# A minibinder against a MarR-type protein from Burkholderiales

A phenylalanine sits in a loop of the target, an aromatic ring with glutamates and arginines for neighbours. The target is an HTH marR-type domain-containing protein from Burkholderiales, and the site runs from this loop, across short strands, to a helical region bearing histidines.

Target sequence: MHRNLPMLLLRAREKMMERFRPLITAHGLTEQQWRVIRALDEHGPMEPRHISDICTISSPSMAGVLARMESMELITKERFAEDQRRVLVSLTDASVDLVRVISKDLEAQYRELERKVGPEIVERVYRAVDDLLAGLAEEDE

The starting binder, 64 residues long: MLSREERRRRIRLIFEANDAAFRFYDRNRLPEAQRIAIRREVPFDGYDSADEVVDAAARYLAAN

In silico complex, binder last:
């Protein structure tokens, strides 16, 4: 019987988020809202479908998340002139400021994680998870 | 500062560049760290077309 790898990954994620989540919620954000903000900061303005993929948030949930974030003035939406059904989502200046502030706190927490666990272990985890995701993305044949 | 026409052109470029770039990333199975690095080095608004964005991304990947 194989180990339950999906559950192992879930437990690891939750243990890490116990340390990071308070830093996010202290600024009035949910974890999902922070994932959206971080994705837009790292990848630039995007359509909701790309945000959903990057953030691992279902398409039905994404519409509600973005609507709430727009009402909080964390994002803006701009319509594509050639197809008004398509929307480009961008960060507001307020969100860019939040990224700057929250990232400072998170960076300190990453250093603490590296000190506690060992930077070499953390680096191996990055490589292993990247390799796993790359392998899962390969087409059969 | 930007005319309405210029703003519309920039938004169109970003839409088109995103479509092309994400297809390029997926085709090459790029890990997230590389996608982020390319996005920083190949800002979409520094180019005139989606083809130029993808060409610049490919050159960055080849040099990396």
């Amino acid at each position: 019987m194989h180990r339950n790898l999906p559950m192992l990954l879930l437990r690891a994620r939750e243990k890490m988020m116990e340390r990071f989540r308070p830093l996010i919620t202290a600024h009035g954000l949910t974890e999902q809202q922070w994932r959206v903000i971080r994705a837009l900061d790292e990848h630039g303005p995007m359509e909701p479908r790309h945000i959903s993929d990057i953030c691992t948030i279902s398409s039905p949930s994404m519409a509600g998340v973005l609507a709430r974030m727009e009402s909080m003035e964390l994002i803006t939406k701009e319509r594509f002139a050639e197809d008004q059904r398509r929307v480009l989502v961008s960060l507001t200046d307020a969100s860019v400021d939040l990224v700057r502030v929250i990232s400072k706190d998170l960076e300190a927490q990453y250093r603490e994680l590296e000190r506690k666990v060992g930077p070499e272990i953390v680096e191996r985890v990055y490589r292993a998870v990247d390799d796993l995701l790359a392998g899962l993305a390969e087409e059969d044949e | 500062m930007l005319s309405r026409e210029e703003r519309r052109r920039r938004i169109r470029l970003i839409f088109e560049a995103n479509d092309a770039a994400f297809r390029f990333y997926d085709r090459n199975r790029l890990p997230e760290a590389q996608r982020i690095a390319i996005r920083r080095e190949v800002p979409f608004d520094g180019y005139d077309s989606a083809d130029e964005v993808v060409d610049a991304a490919a050159r960055y990947l080849a040099a990396n």

Every effect reported here rests on how a predictive model rates the interface, so structures and outcomes alike are computed, not measured. Each step mutates the binder and compares the result with the parent sequence, meaning the best design up to that point.

## Helix 1 and the binder's charged surface

Step 1. When introduced into this binder, isoleucine 11 to valine has essentially no effect on predicted binding. Ile11, in helix 1, rests against Glu78 on a target strand, and valine keeps that contact with one carbon fewer. The extra carbon appears dispensable, but the parent sequence stays as it is.

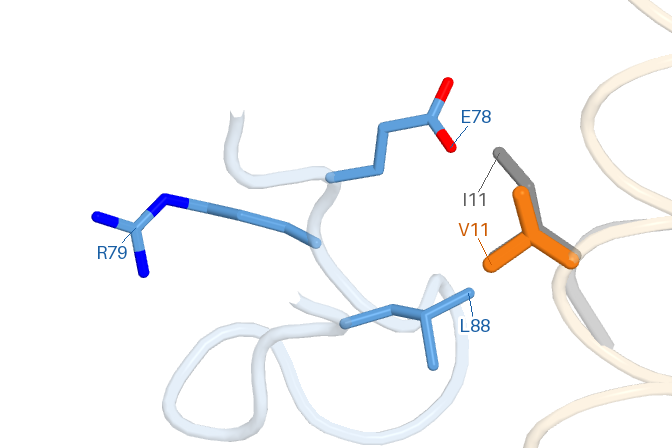
Isoleucine 11 to valine, with the old side chain in gray, the new one in orange, and target residues Glu78, Arg79 and Leu88 in blue. Dashes in these pictures mark polar contacts in a single prediction; the text follows the consensus of the predictions, so the two can differ.

Step 2. Between the parent sequence and the aspartate 19 to serine variant, the better predicted binder is the parent. Asp19, in helix 1, forms salt bridges with the target's Arg49 and Arg86, although it also lies near the target's negatively charged Glu47. With serine, the model cannot place the binder reliably. The attraction to the arginines probably outweighs the repulsion, and Asp19 stays.

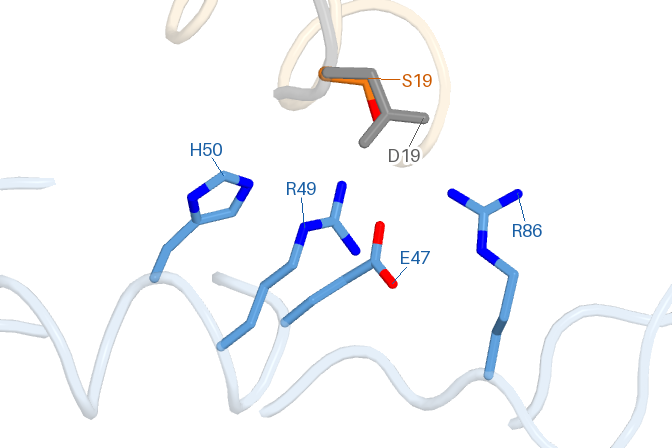
Aspartate 19 to serine, with target residues Glu47, Arg49, His50 and Arg86.

Step 3. In a word, the prediction for arginine 23 to lysine is neutral. Neither side chain makes a lasting contact with the target from this helix 1 position, and the positive charge is conserved. The parent sequence keeps Arg23.

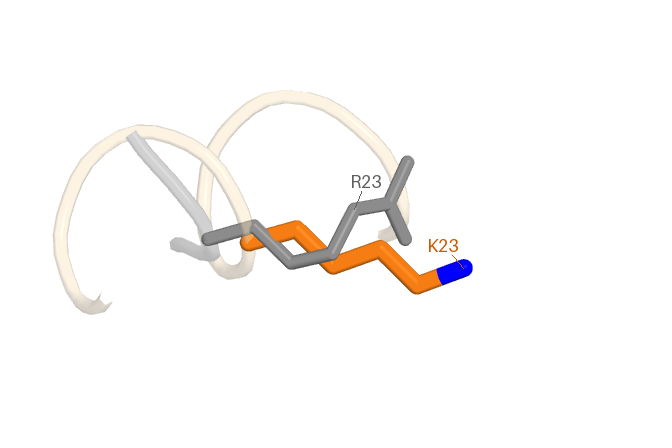
Arginine 23 to lysine, with no target residue near enough to draw.

Step 4. Introducing glutamate 41 to alanine improves predicted binding. Position 41, in helix 2, has no consistent contact with the target before or after. Elsewhere, the binder's Asp19 gains a hydrogen bond to the target's His50. Alanine favors helices and may steady the binder, but local contacts do not explain the gain. Ala41 is carried forward.

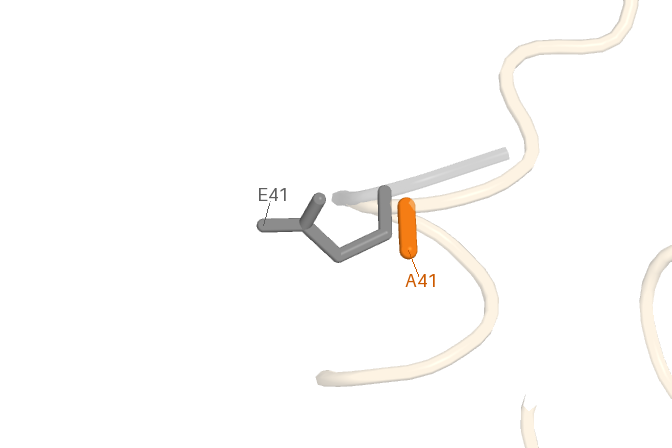
Glutamate 41 to alanine, with no target residue within drawing distance.

## Between the target's Phe80 loop and its histidines

Step 5. Of the parent sequence and the phenylalanine 15 to tyrosine variant, the parent is predicted to bind far better. Phe15, in helix 1, nestles among the target's Glu47, Phe80, Arg86, Val87 and Leu88. Tyrosine adds hydrogen bonds to the backbone of target Arg86 and Val87 but gives up the packing against Val87 and Leu88. Making room for the hydroxyl may pull the ring out of its nonpolar seat, at a cost the new bonds do not repay.

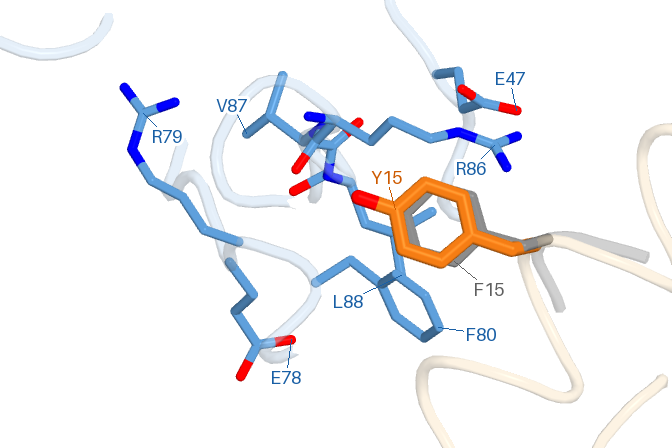
Phenylalanine 15 to tyrosine, among target residues including Glu47, Phe80, Arg86, Val87 and Leu88.

Step 6. For phenylalanine 22 to tyrosine together with glutamate 32 to lysine, the computed verdict is far worse. Phe22, in helix 1, lies against the target's Met46, His50 and Ile54, while Glu32, in helix 2, sits near the like-charged target Glu42. Lysine could in principle relieve that repulsion, yet the variant has no dependable placement on the target. The effects of the two mutations cannot be separated, and neither is kept.

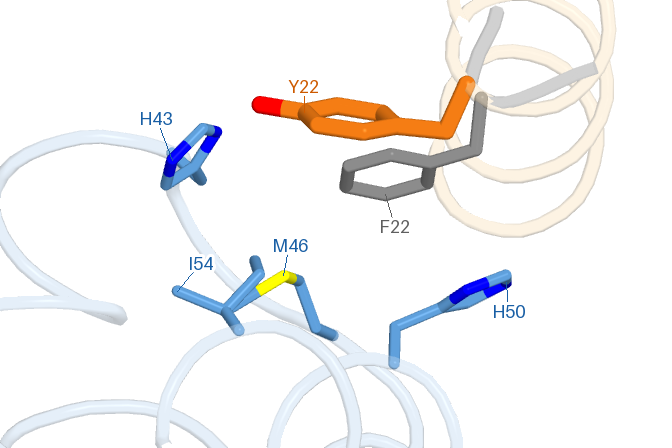
Phenylalanine 22 to tyrosine, with the variant laid onto the parent's pose beside target residues His43, Met46, His50 and Ile54.

Step 7. In this binder, phenylalanine 15 to arginine severely impairs predicted binding. Arginine still reaches the target's Glu47 and Phe80, but it loses Val87 and Leu88 and brings a positive charge close to target Arg86. The binder's Asp19 loses its salt bridge to that arginine, and its Arg12 lets go of target Phe80 and Glu82. New contacts, from binder Ile11 to target Phe80 and from binder Arg29 to target Glu138, do not compensate. As with tyrosine, a polar group seems ill suited to this spot.

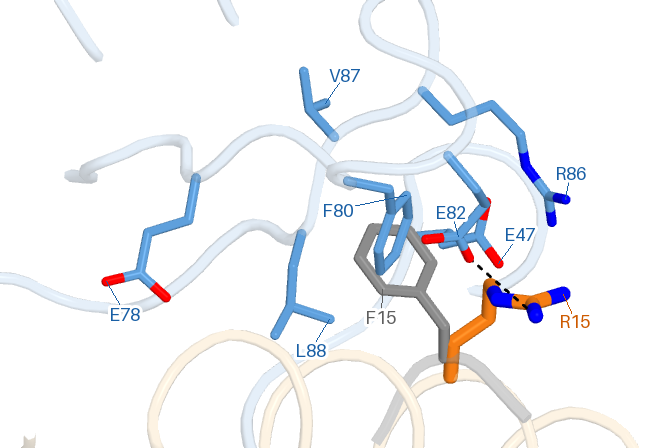
Phenylalanine 15 to arginine, among target residues including Glu47, Phe80, Glu82 and Arg86.

Step 8. Set against the arginine 39 to glycine variant, the parent sequence is by far the better predicted binder. Arg39, in helix 2, lies along the target's His43 and hydrogen bonds to its backbone, whereas glycine only grazes target Glu42. The bond from binder Asp19 to target His50 also disappears, as does the close approach of binder Glu32 to target Glu42. The mutation likely removes an anchor, and glycine may loosen the helix too.

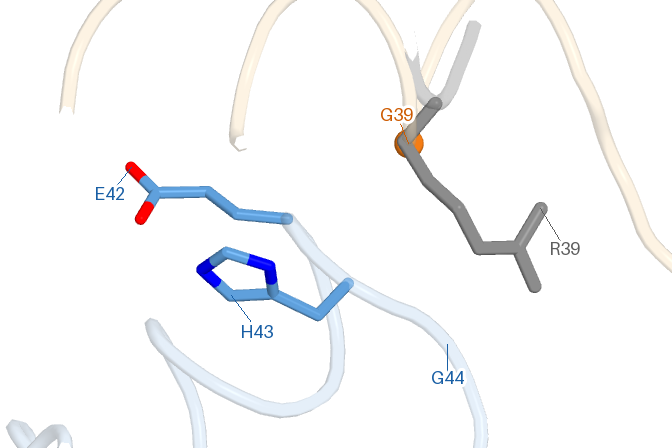
Arginine 39 to glycine, with target residues Glu42, His43 and Gly44.

Step 9. Isoleucine 11 to lysine with proline 31 to tyrosine is, in short, far worse in the prediction. Lys11 keeps the contact with target Glu78 but forms no salt bridge to it. In the binder's loop, Pro31 only brushes target Asp130, and Tyr31 leans on target Ala134 instead. Binder Asp19 again loses its bond to target His50. Either mutation could be responsible, and both are dropped.

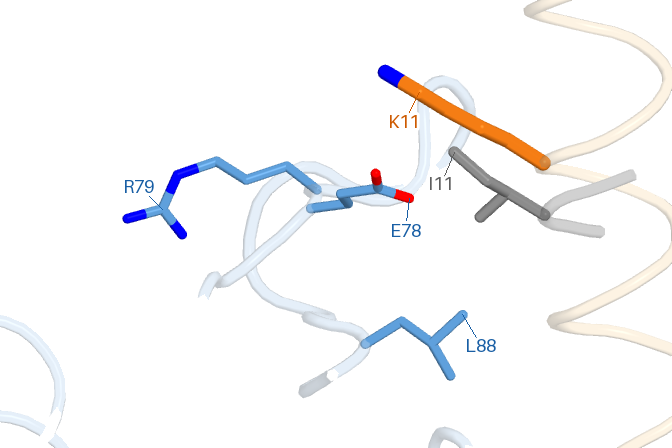
Isoleucine 11 to lysine, with target residues Glu78, Arg79 and Leu88.

Step 10. Introducing phenylalanine 22 to asparagine greatly weakens predicted binding. The ring that covers the target's Met46, His50 and Ile54 gives way to a short polar amide, and the model no longer settles on a bound arrangement. This largely nonpolar patch probably needs more cover than asparagine offers.

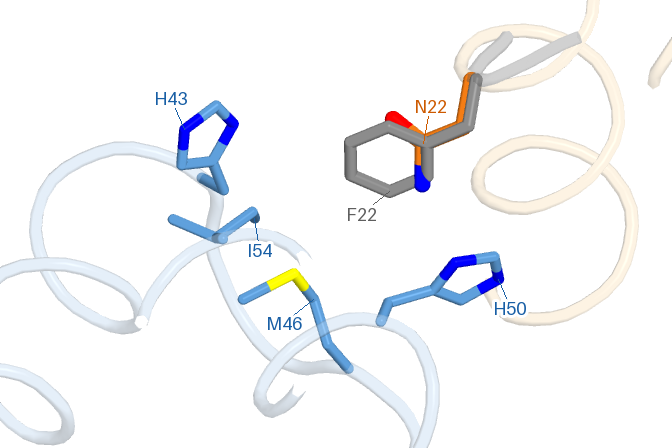
Phenylalanine 22 to asparagine, superimposed on the parent's pose with target residues His43, Met46, His50 and Ile54.

Step 11. Between the parent sequence and a variant with isoleucine 11 to arginine and isoleucine 14 to phenylalanine, the parent is expected to bind much better. Arg11 makes only glancing contact with target Glu78. Phe14, in helix 1, keeps isoleucine's contact with target Leu88 and extends to target Pro45. Binder Glu32 gains a hydrogen bond to target His43, while binder Asp19 loses its bond to target His50. The larger side chains may shift the helix, though neither can be blamed alone.

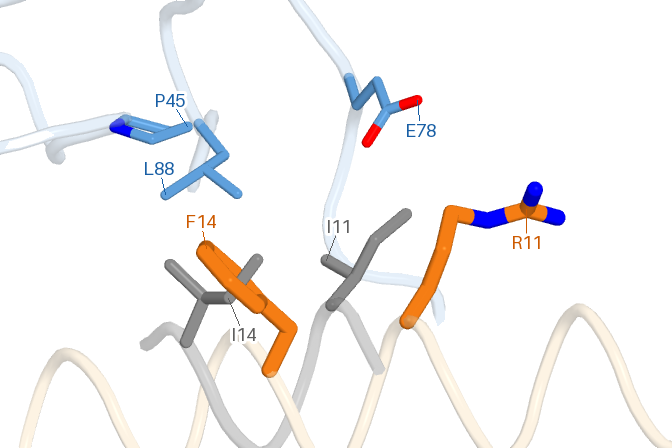
Isoleucine 14 to phenylalanine and isoleucine 11 to arginine, with target residues Pro45, Glu78 and Leu88.

Step 12. Put briefly, arginine 35 to glutamate is predicted to be far worse. Both side chains merely skim the target's His43 from helix 2, so the contacts do not explain the loss. One possibility is that added negative charge is unwelcome on a helix that already faces the target's Glu42.

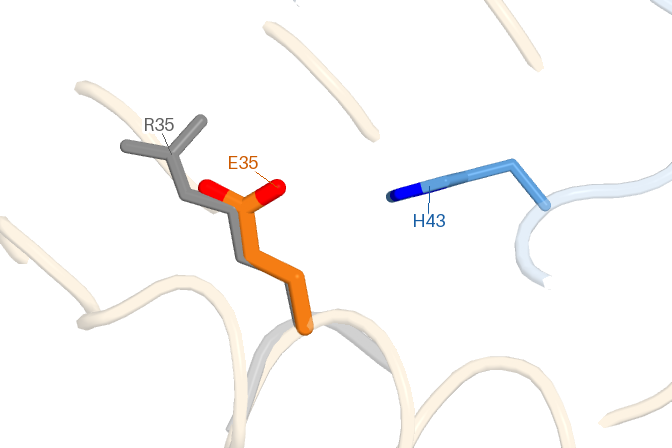
Arginine 35 to glutamate, with target residue His43.

## The central face of helix 1

Step 13. Introduced together, isoleucine 11 to valine and phenylalanine 15 to leucine improve predicted binding. Val11 now meets the target's Phe80 and Leu88 as well as Glu78. Leu15 gives up target Val87 but holds Glu47, Phe80, Arg86 and Leu88, and binder Arg8 gains a contact with target Glu82. The smaller nonpolar side chains may let the helix settle closer. Valine alone is neutral in step 1, but leucine is never tested alone, so the gain may come from leucine or from the pairing. Both join Ala41 in the parent sequence.

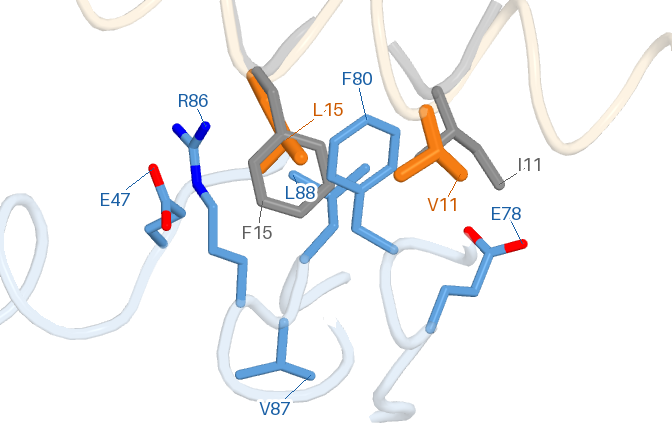
Phenylalanine 15 to leucine and isoleucine 11 to valine, with target residues including Glu47, Glu78, Phe80, Arg86 and Leu88.

Step 14. Of the parent sequence and a variant with valine 11 to phenylalanine and phenylalanine 22 to tyrosine, the parent is much the better predicted binder. The variant cannot be positioned with confidence. A ring may crowd the space Val11 fills beside target Glu78, Phe80 and Leu88, or a hydroxyl may disturb the fit against target Met46, His50 and Ile54. Tyr22 also appears in step 6, which makes it suspect without isolating it.

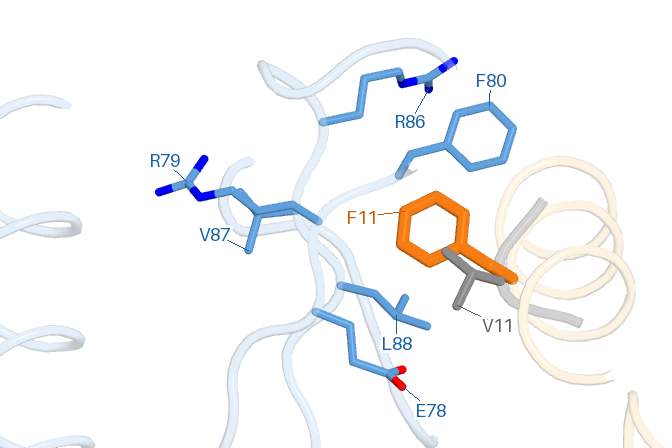
Valine 11 to phenylalanine, with target residues including Glu78, Phe80 and Leu88.

Step 15. For asparagine 18 to isoleucine, the modelled result comes down to two words: far worse. Asn18, in helix 1, hydrogen bonds to the backbone of Pro45 in a target loop. The isoleucine side chain cannot make that bond, and no reliable complex emerges. The amide probably helps to fix the position of the helix.

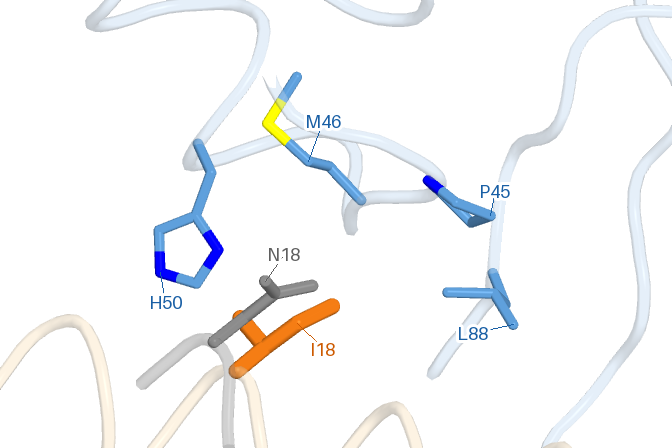
Asparagine 18 to isoleucine, with target residues Pro45, Met46, His50 and Leu88.

Step 16. When introduced into this binder, leucine 15 to tyrosine sharply impairs predicted binding. Leu15 fits among the target's Glu47, Phe80, Arg86 and Leu88, whereas tyrosine leaves the binder's placement uncertain. Tyrosine has now fared badly in two backgrounds. Since phenylalanine is accommodated in the earlier one, the hydroxyl's added length and polarity are the likelier trouble.

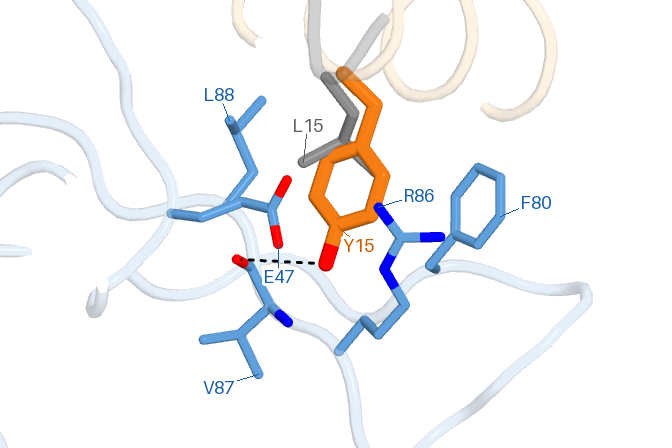
Leucine 15 to tyrosine, with target residues Glu47, Phe80, Arg86, Val87 and Leu88.

## The binder's loops and the ends of the helix 1 face

Step 17. Between the parent sequence and the phenylalanine 44 to tyrosine variant, the better predicted binder is the variant. Position 44 lies in a binder loop, where neither ring keeps in touch with the target. The contacts offer no explanation, although an effect on the binder's own fold is possible. Tyr44 is carried forward.

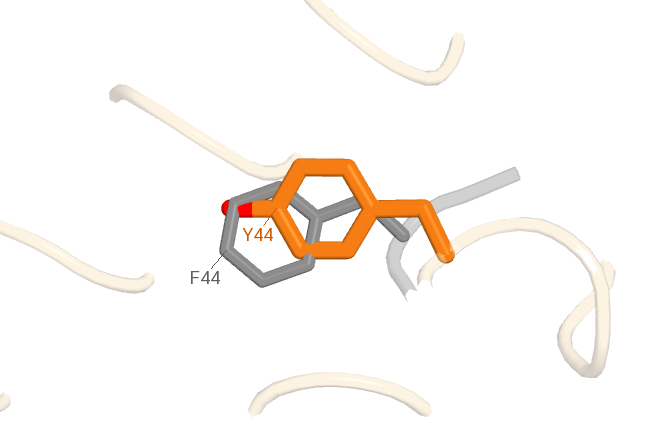
Phenylalanine 44 to tyrosine, with no target residue close enough to show.

Step 18. In a word, the prediction for arginine 8 to tyrosine with proline 31 to aspartate is worse. Arg8, in helix 1, touches target Ala81 and forms a salt bridge with target Glu82. Tyr8 spreads over the target's Phe80, Ala81 and Glu82 but trades the salt bridge for a hydrogen bond. Asp31 puts a negative charge beside target Asp130, where proline rests in the parent. Both changes look electrostatically unfavorable, their shares are unknown, and neither is kept.

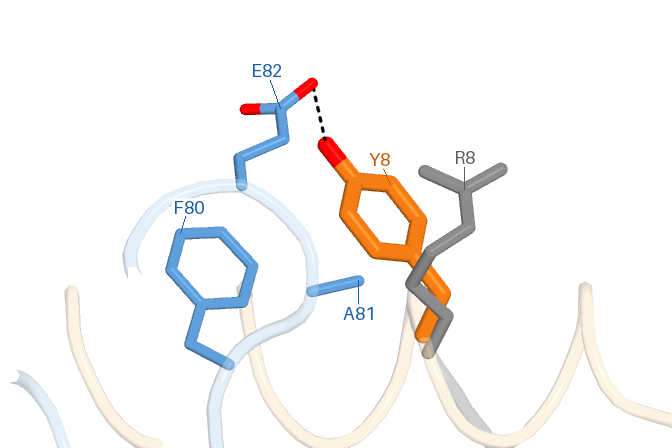
Arginine 8 to tyrosine, with target residues Phe80, Ala81 and Glu82.

Step 19. Introducing phenylalanine 22 to leucine strongly impairs predicted binding. Without the ring against the target's Met46, His50 and Ile54, the model finds no trustworthy binding mode. Leucine is nonpolar yet fares badly, as asparagine does, which suggests that this patch needs the size or flat aromatic face of phenylalanine. Phe22 stays.

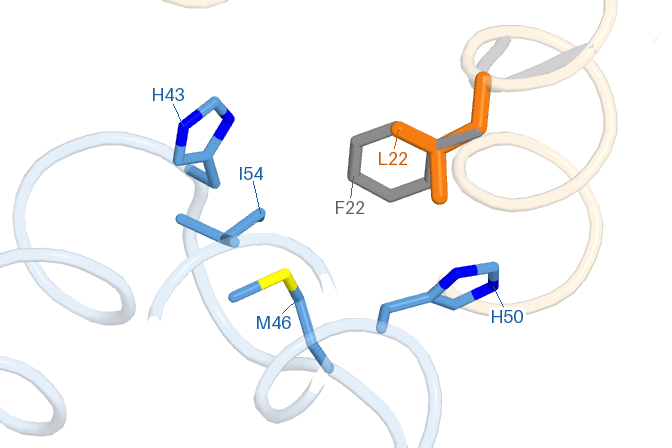
Phenylalanine 22 to leucine, overlaid on the parent's pose with target residues His43, Met46, His50 and Ile54.

## The whole interface

The best design overall comes from step 17 and combines isoleucine 11 to valine, phenylalanine 15 to leucine, glutamate 41 to alanine and phenylalanine 44 to tyrosine. It is predicted to bind far better than the starting binder, and its interface is modelled with confidence.

Final sequence: MLSREERRRRVRLILEANDAAFRFYDRNRLPEAQRIAIRRAVPYDGYDSADEVVDAAARYLAAN

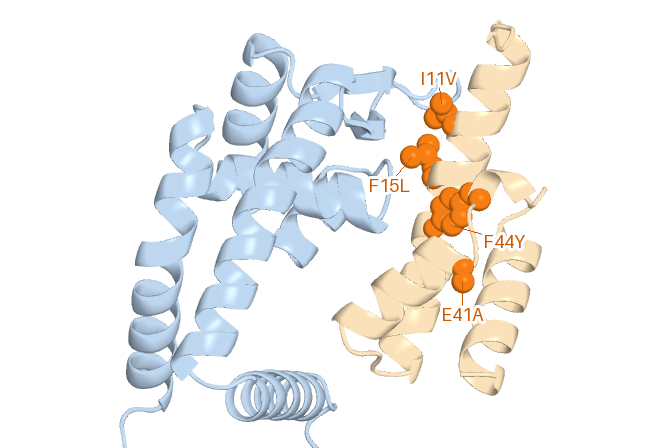
The final complex, with the target in pale blue, the binder in pale orange, and the side chains that differ from the start as orange spheres.

The predictions favor a binder whose helix 1 carries most of the interface. They prefer the compact nonpolar pair Val11 and Leu15 around the target's Phe80, with binder Ile14 beside target Leu88. At binder position 22 they favor phenylalanine, covering the target's Met46, His50 and Ile54.

They also favor specific polar anchors: binder Asn18 to the backbone of target Pro45, binder Asp19 to target Arg49, Arg86 and His50, and binder Arg39 to the backbone of target His43. At the rim, the binder's Arg7 pairs with target Glu78, and its Arg8 and Arg12 with target Glu82, though none of these is tested alone. Away from the target, Ala41 and Tyr44 help for reasons the contacts leave open.

In the binder, the predictions argue against tyrosine or arginine at 15, asparagine or leucine at 22, glutamate at 35, and loss of the anchors at 18, 19 and 39. Long or bulky residues at 11, tyrosine at 22 and replacements for Pro31 also look unfavorable, with less certainty because each appears only alongside another mutation.